Substitutions in a minibinder designed against a protein adenylyltransferase

A lysine stands out at this site on the target, a protein adenylyltransferase, because it offers a binder three kinds of contact: a positive charge, a long hydrocarbon stem and a backbone available for hydrogen bonding. The starting design is a helical minibinder of 89 residues. All structures and outcomes described here are computational predictions, evaluated at the interface, and none is a measurement.

Target sequence: MEMNKNNFKFKKTEIGLIPEDWEVVKYIKVLKKLKPILEREFKVSKIGLFGSVVRNEQSQDSDIDIIVEFSEPIGLKFVELAEFLEKKLGRKVDLVSSKGISPYIKPYIEKEVIYI

Starting design: MSEKEEEERIKLKKFLKFVKELVELFKKGEYEKAEEKLKENAEIFKDDKRLQRDIKLFADFGKNEENIPELIEELKVFIKDIEEKLKKM

Predicted complex (target, then binder):
């Protein structure tokens, strides 16, 4: 059975088209909905997905890799943000601050990140 | 106060002391000592996932010297937040 390319459902992202049935698509939808809360309650100015989930290479035990940028220091709310995201996404989150990324790793993340 | 609440309070006091020491090390430019302090406290708090996230954040920031001034400001907010939490306990 051959599927017509026009019948394939894709989601447009900053890094191109991805199949709509990928797990990351549901995380993108959830994070877009949460964006006002993230900005207001957690001072998030920028948030993106990266790592195995954006490549559809995640295992059942993989964490969701999330990069964030904050408009101001947030202190103990960093842990609260990570836990809030875990609750909303239904999976463990590896939360990374963009300002805390090693300059040696940053280019690799930037090649694949999907910002919300 | 339960025994678990007192254990948590003691743990937070230890963490607070560590963060205050870390601020002073970064202010003085003693980055190798700061890295060692981070490694020591990652081991001390190895069973606490919440504190491990904070320690990882500090360590990641500290690897990029141009972000150290921002890390110091973040650590000051952590200190304020922990002190306020301890007052409520």
């Amino acid at each position: 059975m051959e599927m017509n390319k026009n019948n394939f459902k894709f989601k447009k992202t900053e890094i191109g088209l991805i199949p709509e049935d990928w797990e990351v698509v549901k995380y993108i939808k959830v994070l877009k909905k949460l964006k006002p809360i993230l900005e207001r309650e957690f001072k998030v100015s920028k948030i993106g997905l990266f790592g195995s989930v954006v490549r559809n290479e995640q295992s059942q035990d993989s964490d969701i890799d999330i990069i964030v940028e904050f408009s101001e220091p947030i202190g103990l709310k960093f842990v609260e943000l990570a836990e809030f995201l875990e609750k909303k996404l239904g999976r463990k989150v590896d939360l990374v601050s963009s300002k805390g990324i090693s300059p040696y790793i940053k280019p690799y993340i930037e090649k694949e990140v999907i910002y919300i | 106060m339960s025994e678990k609440e007192e254990e948590e309070r003691i743990k937070l006091k230890k963490f607070l002391k560590f963060v205050k020491e870390l601020v002073e090390l970064f202010k003085k430019g003693e980055y190798e000592k700061a890295e060692e302090k981070l490694k020591e406290n990652a081991e001390i708090f190895k069973d606490d996932k919440r504190l491990q996230r904070d320690i990882k954040l500090f360590a990641d920031f500290g690897k990029n010297e141009e972000n150290i001034p921002e890390l110091i400001e973040e650590l000051k907010v952590f200190i304020k937040d922990i002190e306020e939490k301890l007052k409520k306990m």

The lysine is target K99, and in the starting model binder F61, N67 and E70 gather around it. The binder's third helix also lies across target F78, V79 and A82, with binder R50 and R53 forming salt bridges to target E83 and E86. Its fourth helix runs along target P73, I74, G75 and L76. Every substitution is made in the binder, and each mutant is built from the best design so far and compared with it.

1. L57M is predicted to be neutral. Leucine at this position in the third helix rests against target F78, and methionine does the same. Both are nonpolar and similar in size, so the more flexible methionine probably covers the aromatic ring about as well. The design keeps L57.

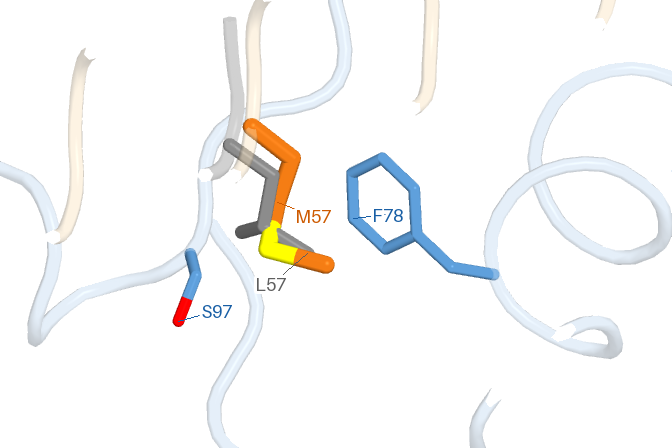
L57M beside target F78 and S97, with the old side chain in gray, the new one in orange and target residues in blue. Each close-up shows one of several predicted models, with close polar atoms joined by dashes; the description keeps to bonds found in a majority of the models.

2. E70K scores far below the starting design. Binder E70, in the fourth helix, lies along target K99 and forms a salt bridge with it, whereas the mutant cannot be placed on the target with confidence. The likely cause is the charge reversal, which removes an attraction and sets one lysine against another. E70 is retained.

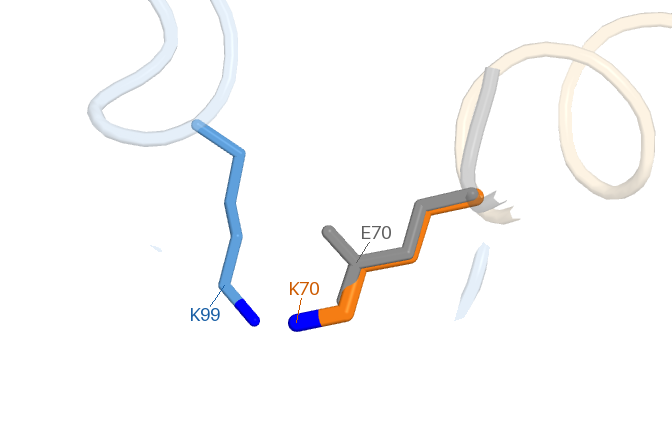
E70K near target K99, with the mutant laid onto the earlier design's pose.

3. R53I and E74S together are strongly disfavored by the calculation. In the third helix, binder R53 lies over target V79 and A82, pairs with E86 and hydrogen-bonds to the backbone of V93. In the fourth, binder E74 contacts target P73 and hydrogen-bonds to the backbone of I74 and G75. The mutant has no reliable docked model. Isoleucine cannot make arginine's polar contacts, and serine is probably too short to stand in for glutamate, but either or both could be responsible. Neither is kept.

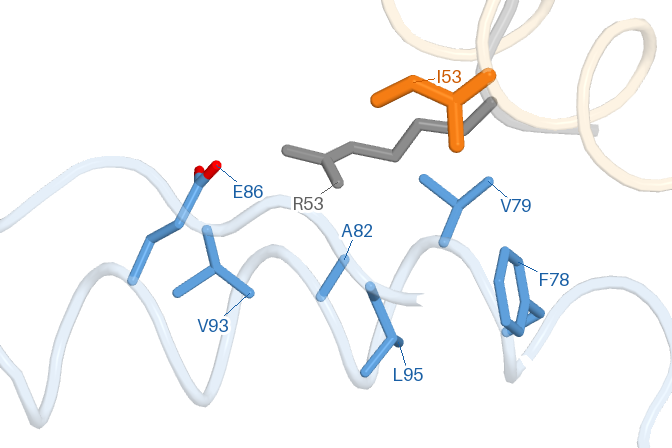
R53I laid onto the earlier design's pose, near target F78, V79, A82, E86, V93 and L95.

4. The pair K49Y and D54T, both in the third helix, is predicted to impair binding. Binder K49 sits near the like charge of target K92, while the new tyrosine makes a hydrogen bond to target E86. Binder D54 grazes target L76, F78 and V79, and threonine grazes only V79. Binder R53 also gains a contact with target F78. These changes look mostly helpful and do not explain the decline, which cannot be assigned to either substitution. Both are dropped.

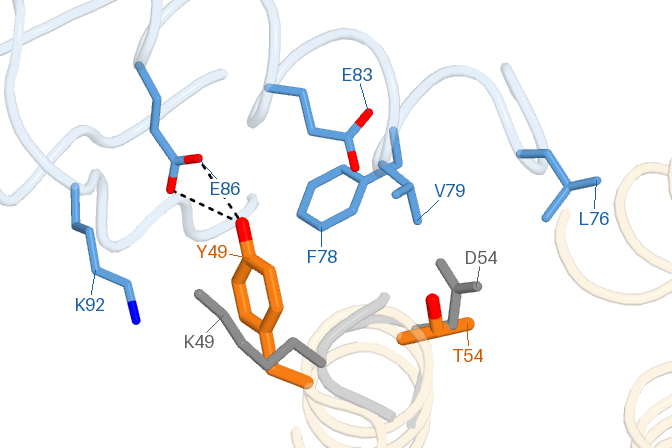
K49Y and D54T with target L76, F78, V79, E83, E86 and K92.

5. Combining R50M with F61S is predicted to be highly deleterious. In the starting design, binder R50 leans on target V79 and forms a salt bridge with E83, and binder F61 covers target K99 and G100. How the mutant would sit is uncertain. Methionine has no charge to offer E83, and serine supplies little nonpolar surface, so the third helix may lose its hold at two separate places. Their shares of the loss are unknown, and the starting design stands.

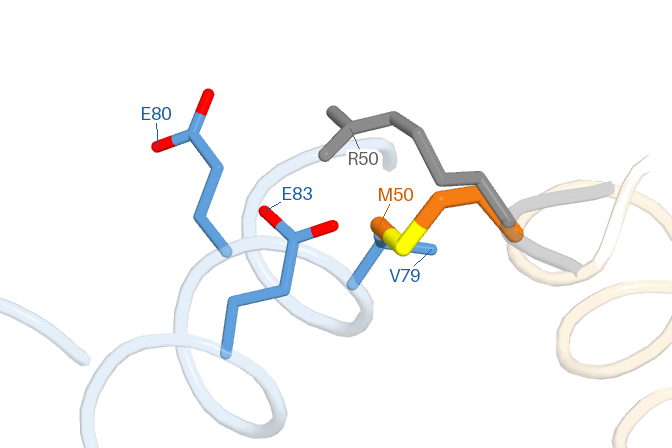
R50M near target V79, E80 and E83, with the mutant laid onto the earlier design's pose.

6. F78N scores below the starting design. Binder F78, in the fourth helix, sets its ring against target G75 and L76, and with asparagine there the calculation finds no dependable arrangement of the two proteins. Glycine has no side chain, so it leaves a stretch of backbone that a flat ring can approach closely, and the neighboring leucine is hydrophobic. A small polar amide is presumably a poor cover for this surface. The phenylalanine stays.

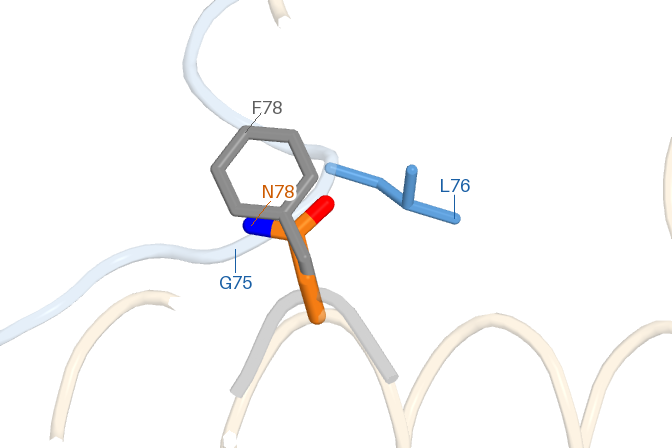
Binder F78N beside target G75 and L76.

7. The calculation heavily disfavors R53K combined with F78W. The original binder R53 reaches target V79, A82, E86 and V93, and binder F78 meets target G75 and L76, but the mutant's contacts are unresolved. Lysine preserves the charge while lacking arginine's broad guanidinium group, which can serve an acid and a backbone carbonyl at once. Tryptophan preserves aromatic character but adds bulk. This mutant alone cannot separate the two effects, and it is discarded.

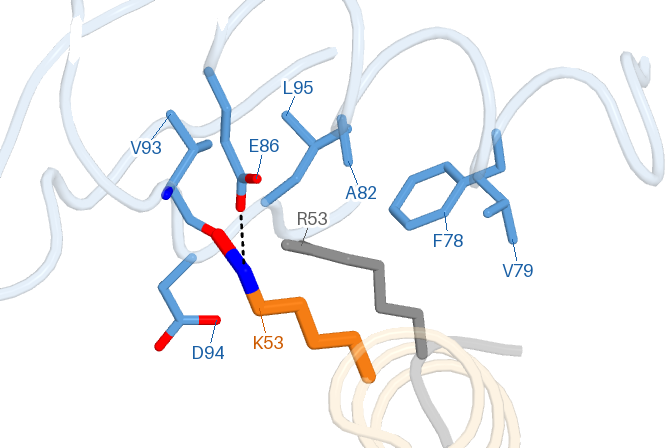
R53K with target F78, V79, A82, E86, V93, D94 and L95.

8. F78W on its own is predicted to impair binding severely. The phenylalanine's fit against target G75 and L76 again gives way to an uncertain placement. This substitution is enough to account for the preceding result, so the effect of R53K remains unknown. With both asparagine and tryptophan disfavored, the position appears to need a nonpolar side chain of about phenylalanine's size and shape. Binder F78 is left in place.

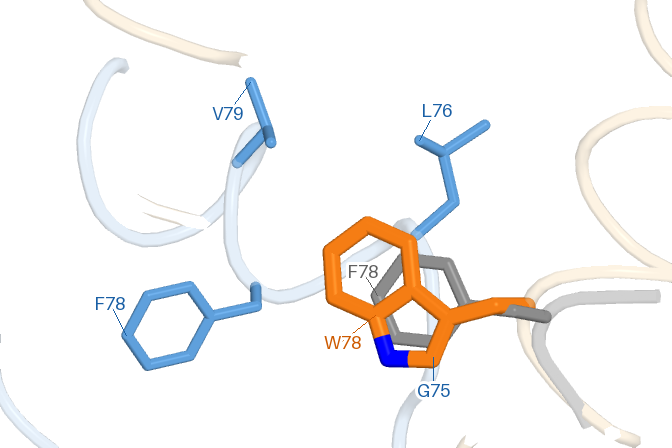
Binder F78W with target G75, L76, F78 and V79.

9. N67R falls far below the starting design in the calculation. Binder N67, in the fourth helix, touches target K99 and hydrogen-bonds to its backbone, while the arginine mutant yields no trustworthy complex. Arginine may be too long to reproduce that close hydrogen bond, and it brings a positive charge next to the lysine. N67 is retained.

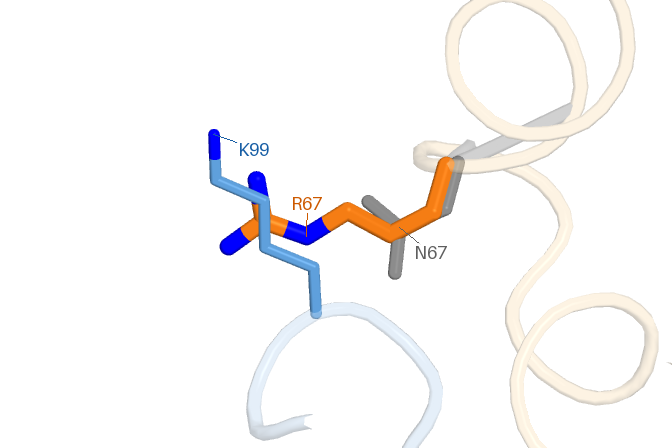
N67R beside target K99.

10. I82L is predicted to improve binding greatly. Isoleucine at this position in the fourth helix packs against target L76, yet leucine only brushes it. Binder K85 now contacts L76, and binder V77 loses its contact with target G75. The gain therefore does not seem to come from closer packing by the new side chain. Leucine generally suits a helix better than the beta-branched isoleucine and may let this one settle differently, although the contacts do not establish that. This mutant becomes the best design so far.

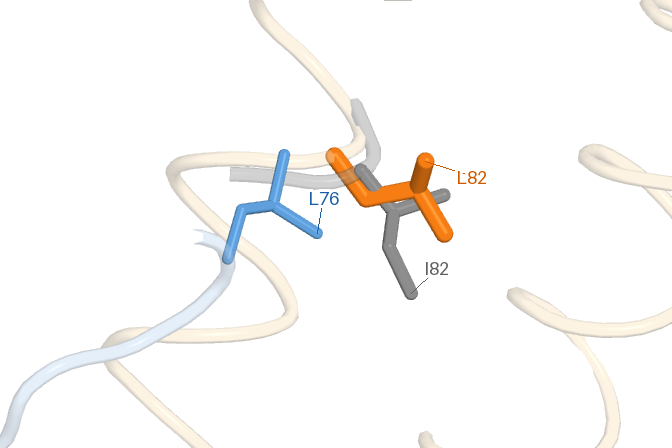
I82L beside target L76.

11. D60E scores far below the I82L design. Binder D60, in the third helix, sits against target G100, and with glutamate the docking becomes unreliable. The charge is unchanged, which points to side-chain length or shape. An extra methylene group may not fit where the binder comes so near the target's backbone. D60 is kept.

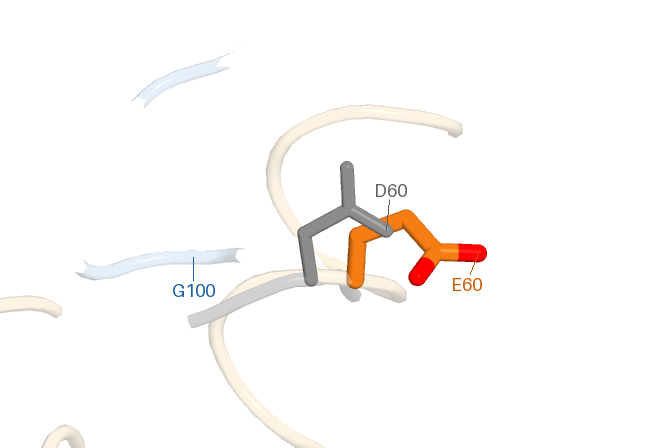
D60E beside target G100.

12. A mutant carrying F61N and K85N is strongly disfavored. In the best design so far, binder F61 lies against target K99 and binder K85 against target L76, and neither asparagine can be located with confidence. Each substitution trades hydrocarbon surface, a ring in one case and a lysine stem in the other, for a short polar group. Either could contribute to the loss, and neither is carried forward.

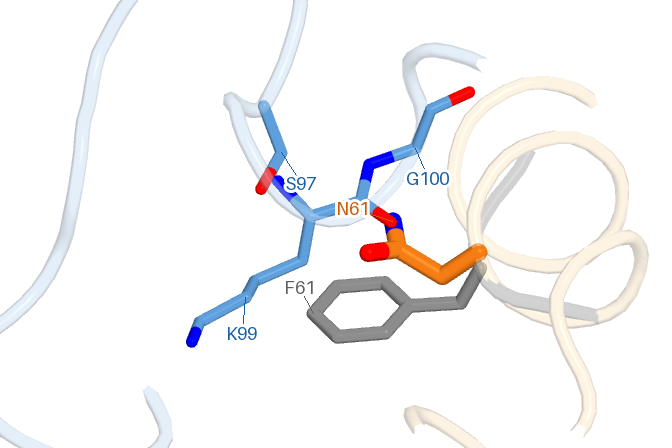
F61N laid onto the earlier design's pose, near target S97, K99 and G100.

13. For F61D alone, the predicted effect is highly deleterious. The ring's contact with target K99 is replaced by no well-defined interface. An acid might seem a natural partner for lysine, but this position probably needs to cover nonpolar atoms, such as those of the lysine's stem, and burying a carboxylate there would be costly. That reading also fits the serine and asparagine mutants, though each carries a second substitution. The I82L design remains the best so far.

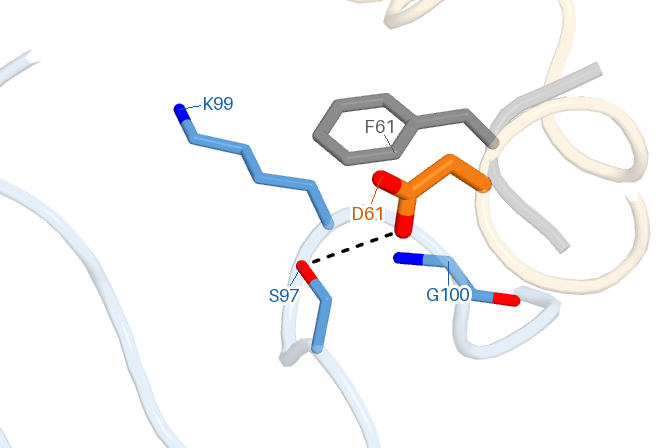
F61D with target S97, K99 and G100.

14. L57I together with E73Q scores far below the best design so far. Binder L57 rests on target F78, and binder E73, in the fourth helix, lies just within reach of target P73. The mutant's position on the target is indeterminate. Since methionine is tolerated at position 57, branching close to the backbone may be the difficulty with isoleucine, but the loss of charge in E73Q could also matter. Both are set aside.

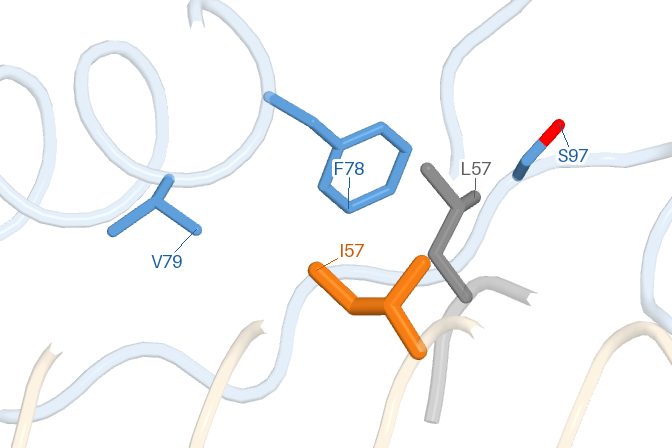
L57I with target F78, V79 and S97.

15. The combination of E3S and E70D is predicted to be beneficial. Position 3, in the binder's first helix, has no consistent contact with the target before or after. Binder D70 preserves both the packing and the salt bridge that glutamate makes with target K99, and binder F61 gains a contact with target S97. The shorter acid may hold the lysine more snugly, and this result, set beside E70K, suggests that negative charge matters here. An indirect effect of E3S cannot be excluded, however. Both substitutions join I82L in the best design so far.

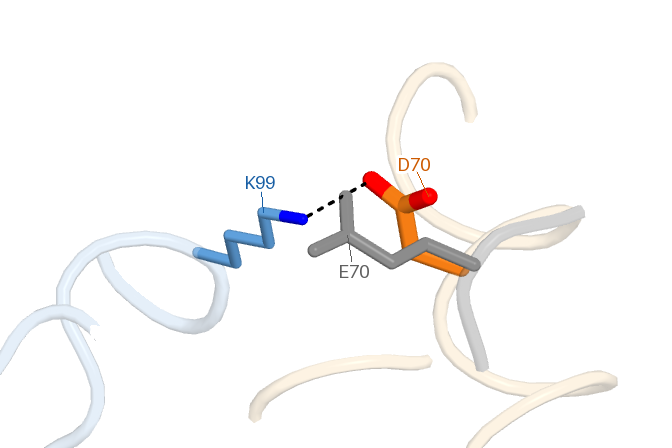
E70D beside target K99.

16. R50E is predicted to impair binding sharply. Binder R50 contacts target V79 and pairs with E83, whereas the glutamate mutant settles into no convincing complex. An acid here would face another acid, probably turning attraction into repulsion. The earlier mutant containing R50M also lacks the positive charge, which is consistent with a need for the salt bridge. R50 is retained.

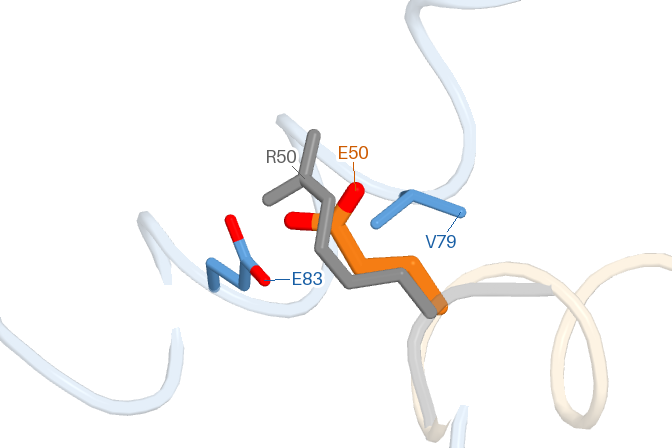
R50E near target V79 and E83, with the mutant laid onto the earlier design's pose.

17. F61I scores above the best design so far. Phenylalanine contacts target S97 and K99, and isoleucine keeps only the contact with K99. Binder N64, in the loop between the third and fourth helices, gains a hydrogen bond to the backbone of K99. The smaller side chain may allow that loop to approach while still covering the lysine's stem. Taken with the serine, asparagine and aspartate mutants, this suggests that the position needs hydrophobic character but not an aromatic ring. F61I is kept.

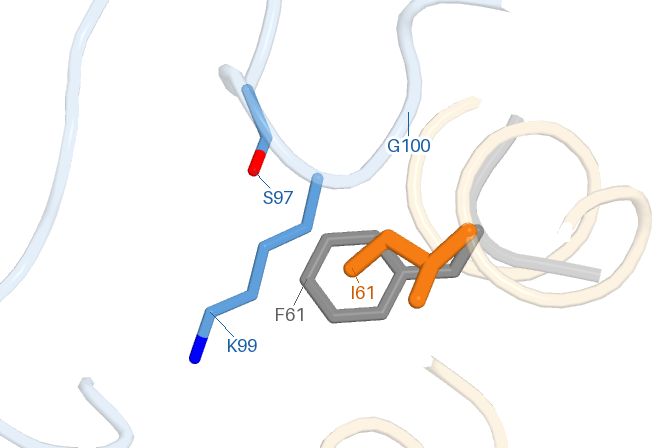
F61I with target S97, K99 and G100.

The best design overall carries E3S, F61I, E70D and I82L. It scores far above the starting design, and its interface is predicted with confidence.

Final design: MSSKEEEERIKLKKFLKFVKELVELFKKGEYEKAEEKLKENAEIFKDDKRLQRDIKLFADIGKNEENIPDLIEELKVFIKDLEEKLKKM

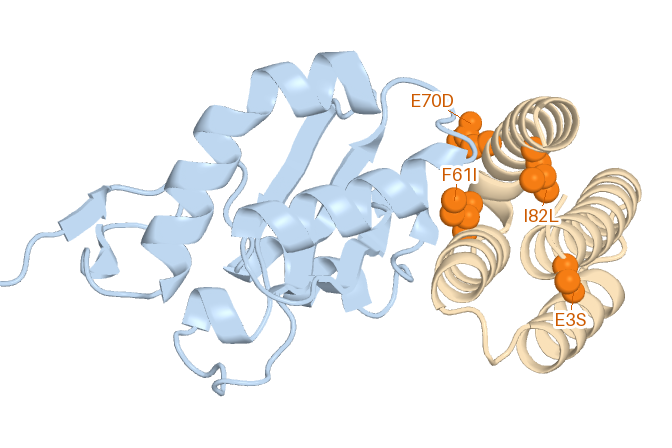
The final complex, with the target in pale blue, the binder in pale orange and the side chains that differ from the start as orange spheres.

The predictions favor a binder that uses all three features of target K99. An acid at binder position 70 meets the charge, a hydrophobic residue at 61 lies against the side chain, and N64 and N67 hydrogen-bond to the backbone, with N64 also reaching target I101. Isoleucine is preferred at 61, and aspartate at 70 is favored in combination with E3S. Positive charge at 67 or 70, a short polar or acidic residue at 61, and lengthening D60 against target G100 are all disfavored.

On the target's V79, A82, E83 and E86 face, the models favor keeping binder R50 and R53, whose stems cover nonpolar residues while their tips pair with the acids. An acid at 50 should be avoided, and the case for R53 rests on its contacts and on double mutants. Target F78 accepts leucine or methionine at binder position 57.

Along target P73 to L76, the favored design keeps backbone hydrogen bonds from binder E74 and D81, with packing from V77, F78 and K85, although of these only F78 is varied alone. The calculation prefers phenylalanine there to either asparagine or the larger tryptophan, and it strongly prefers leucine to isoleucine at binder position 82, even though leucine makes less direct contact with the target.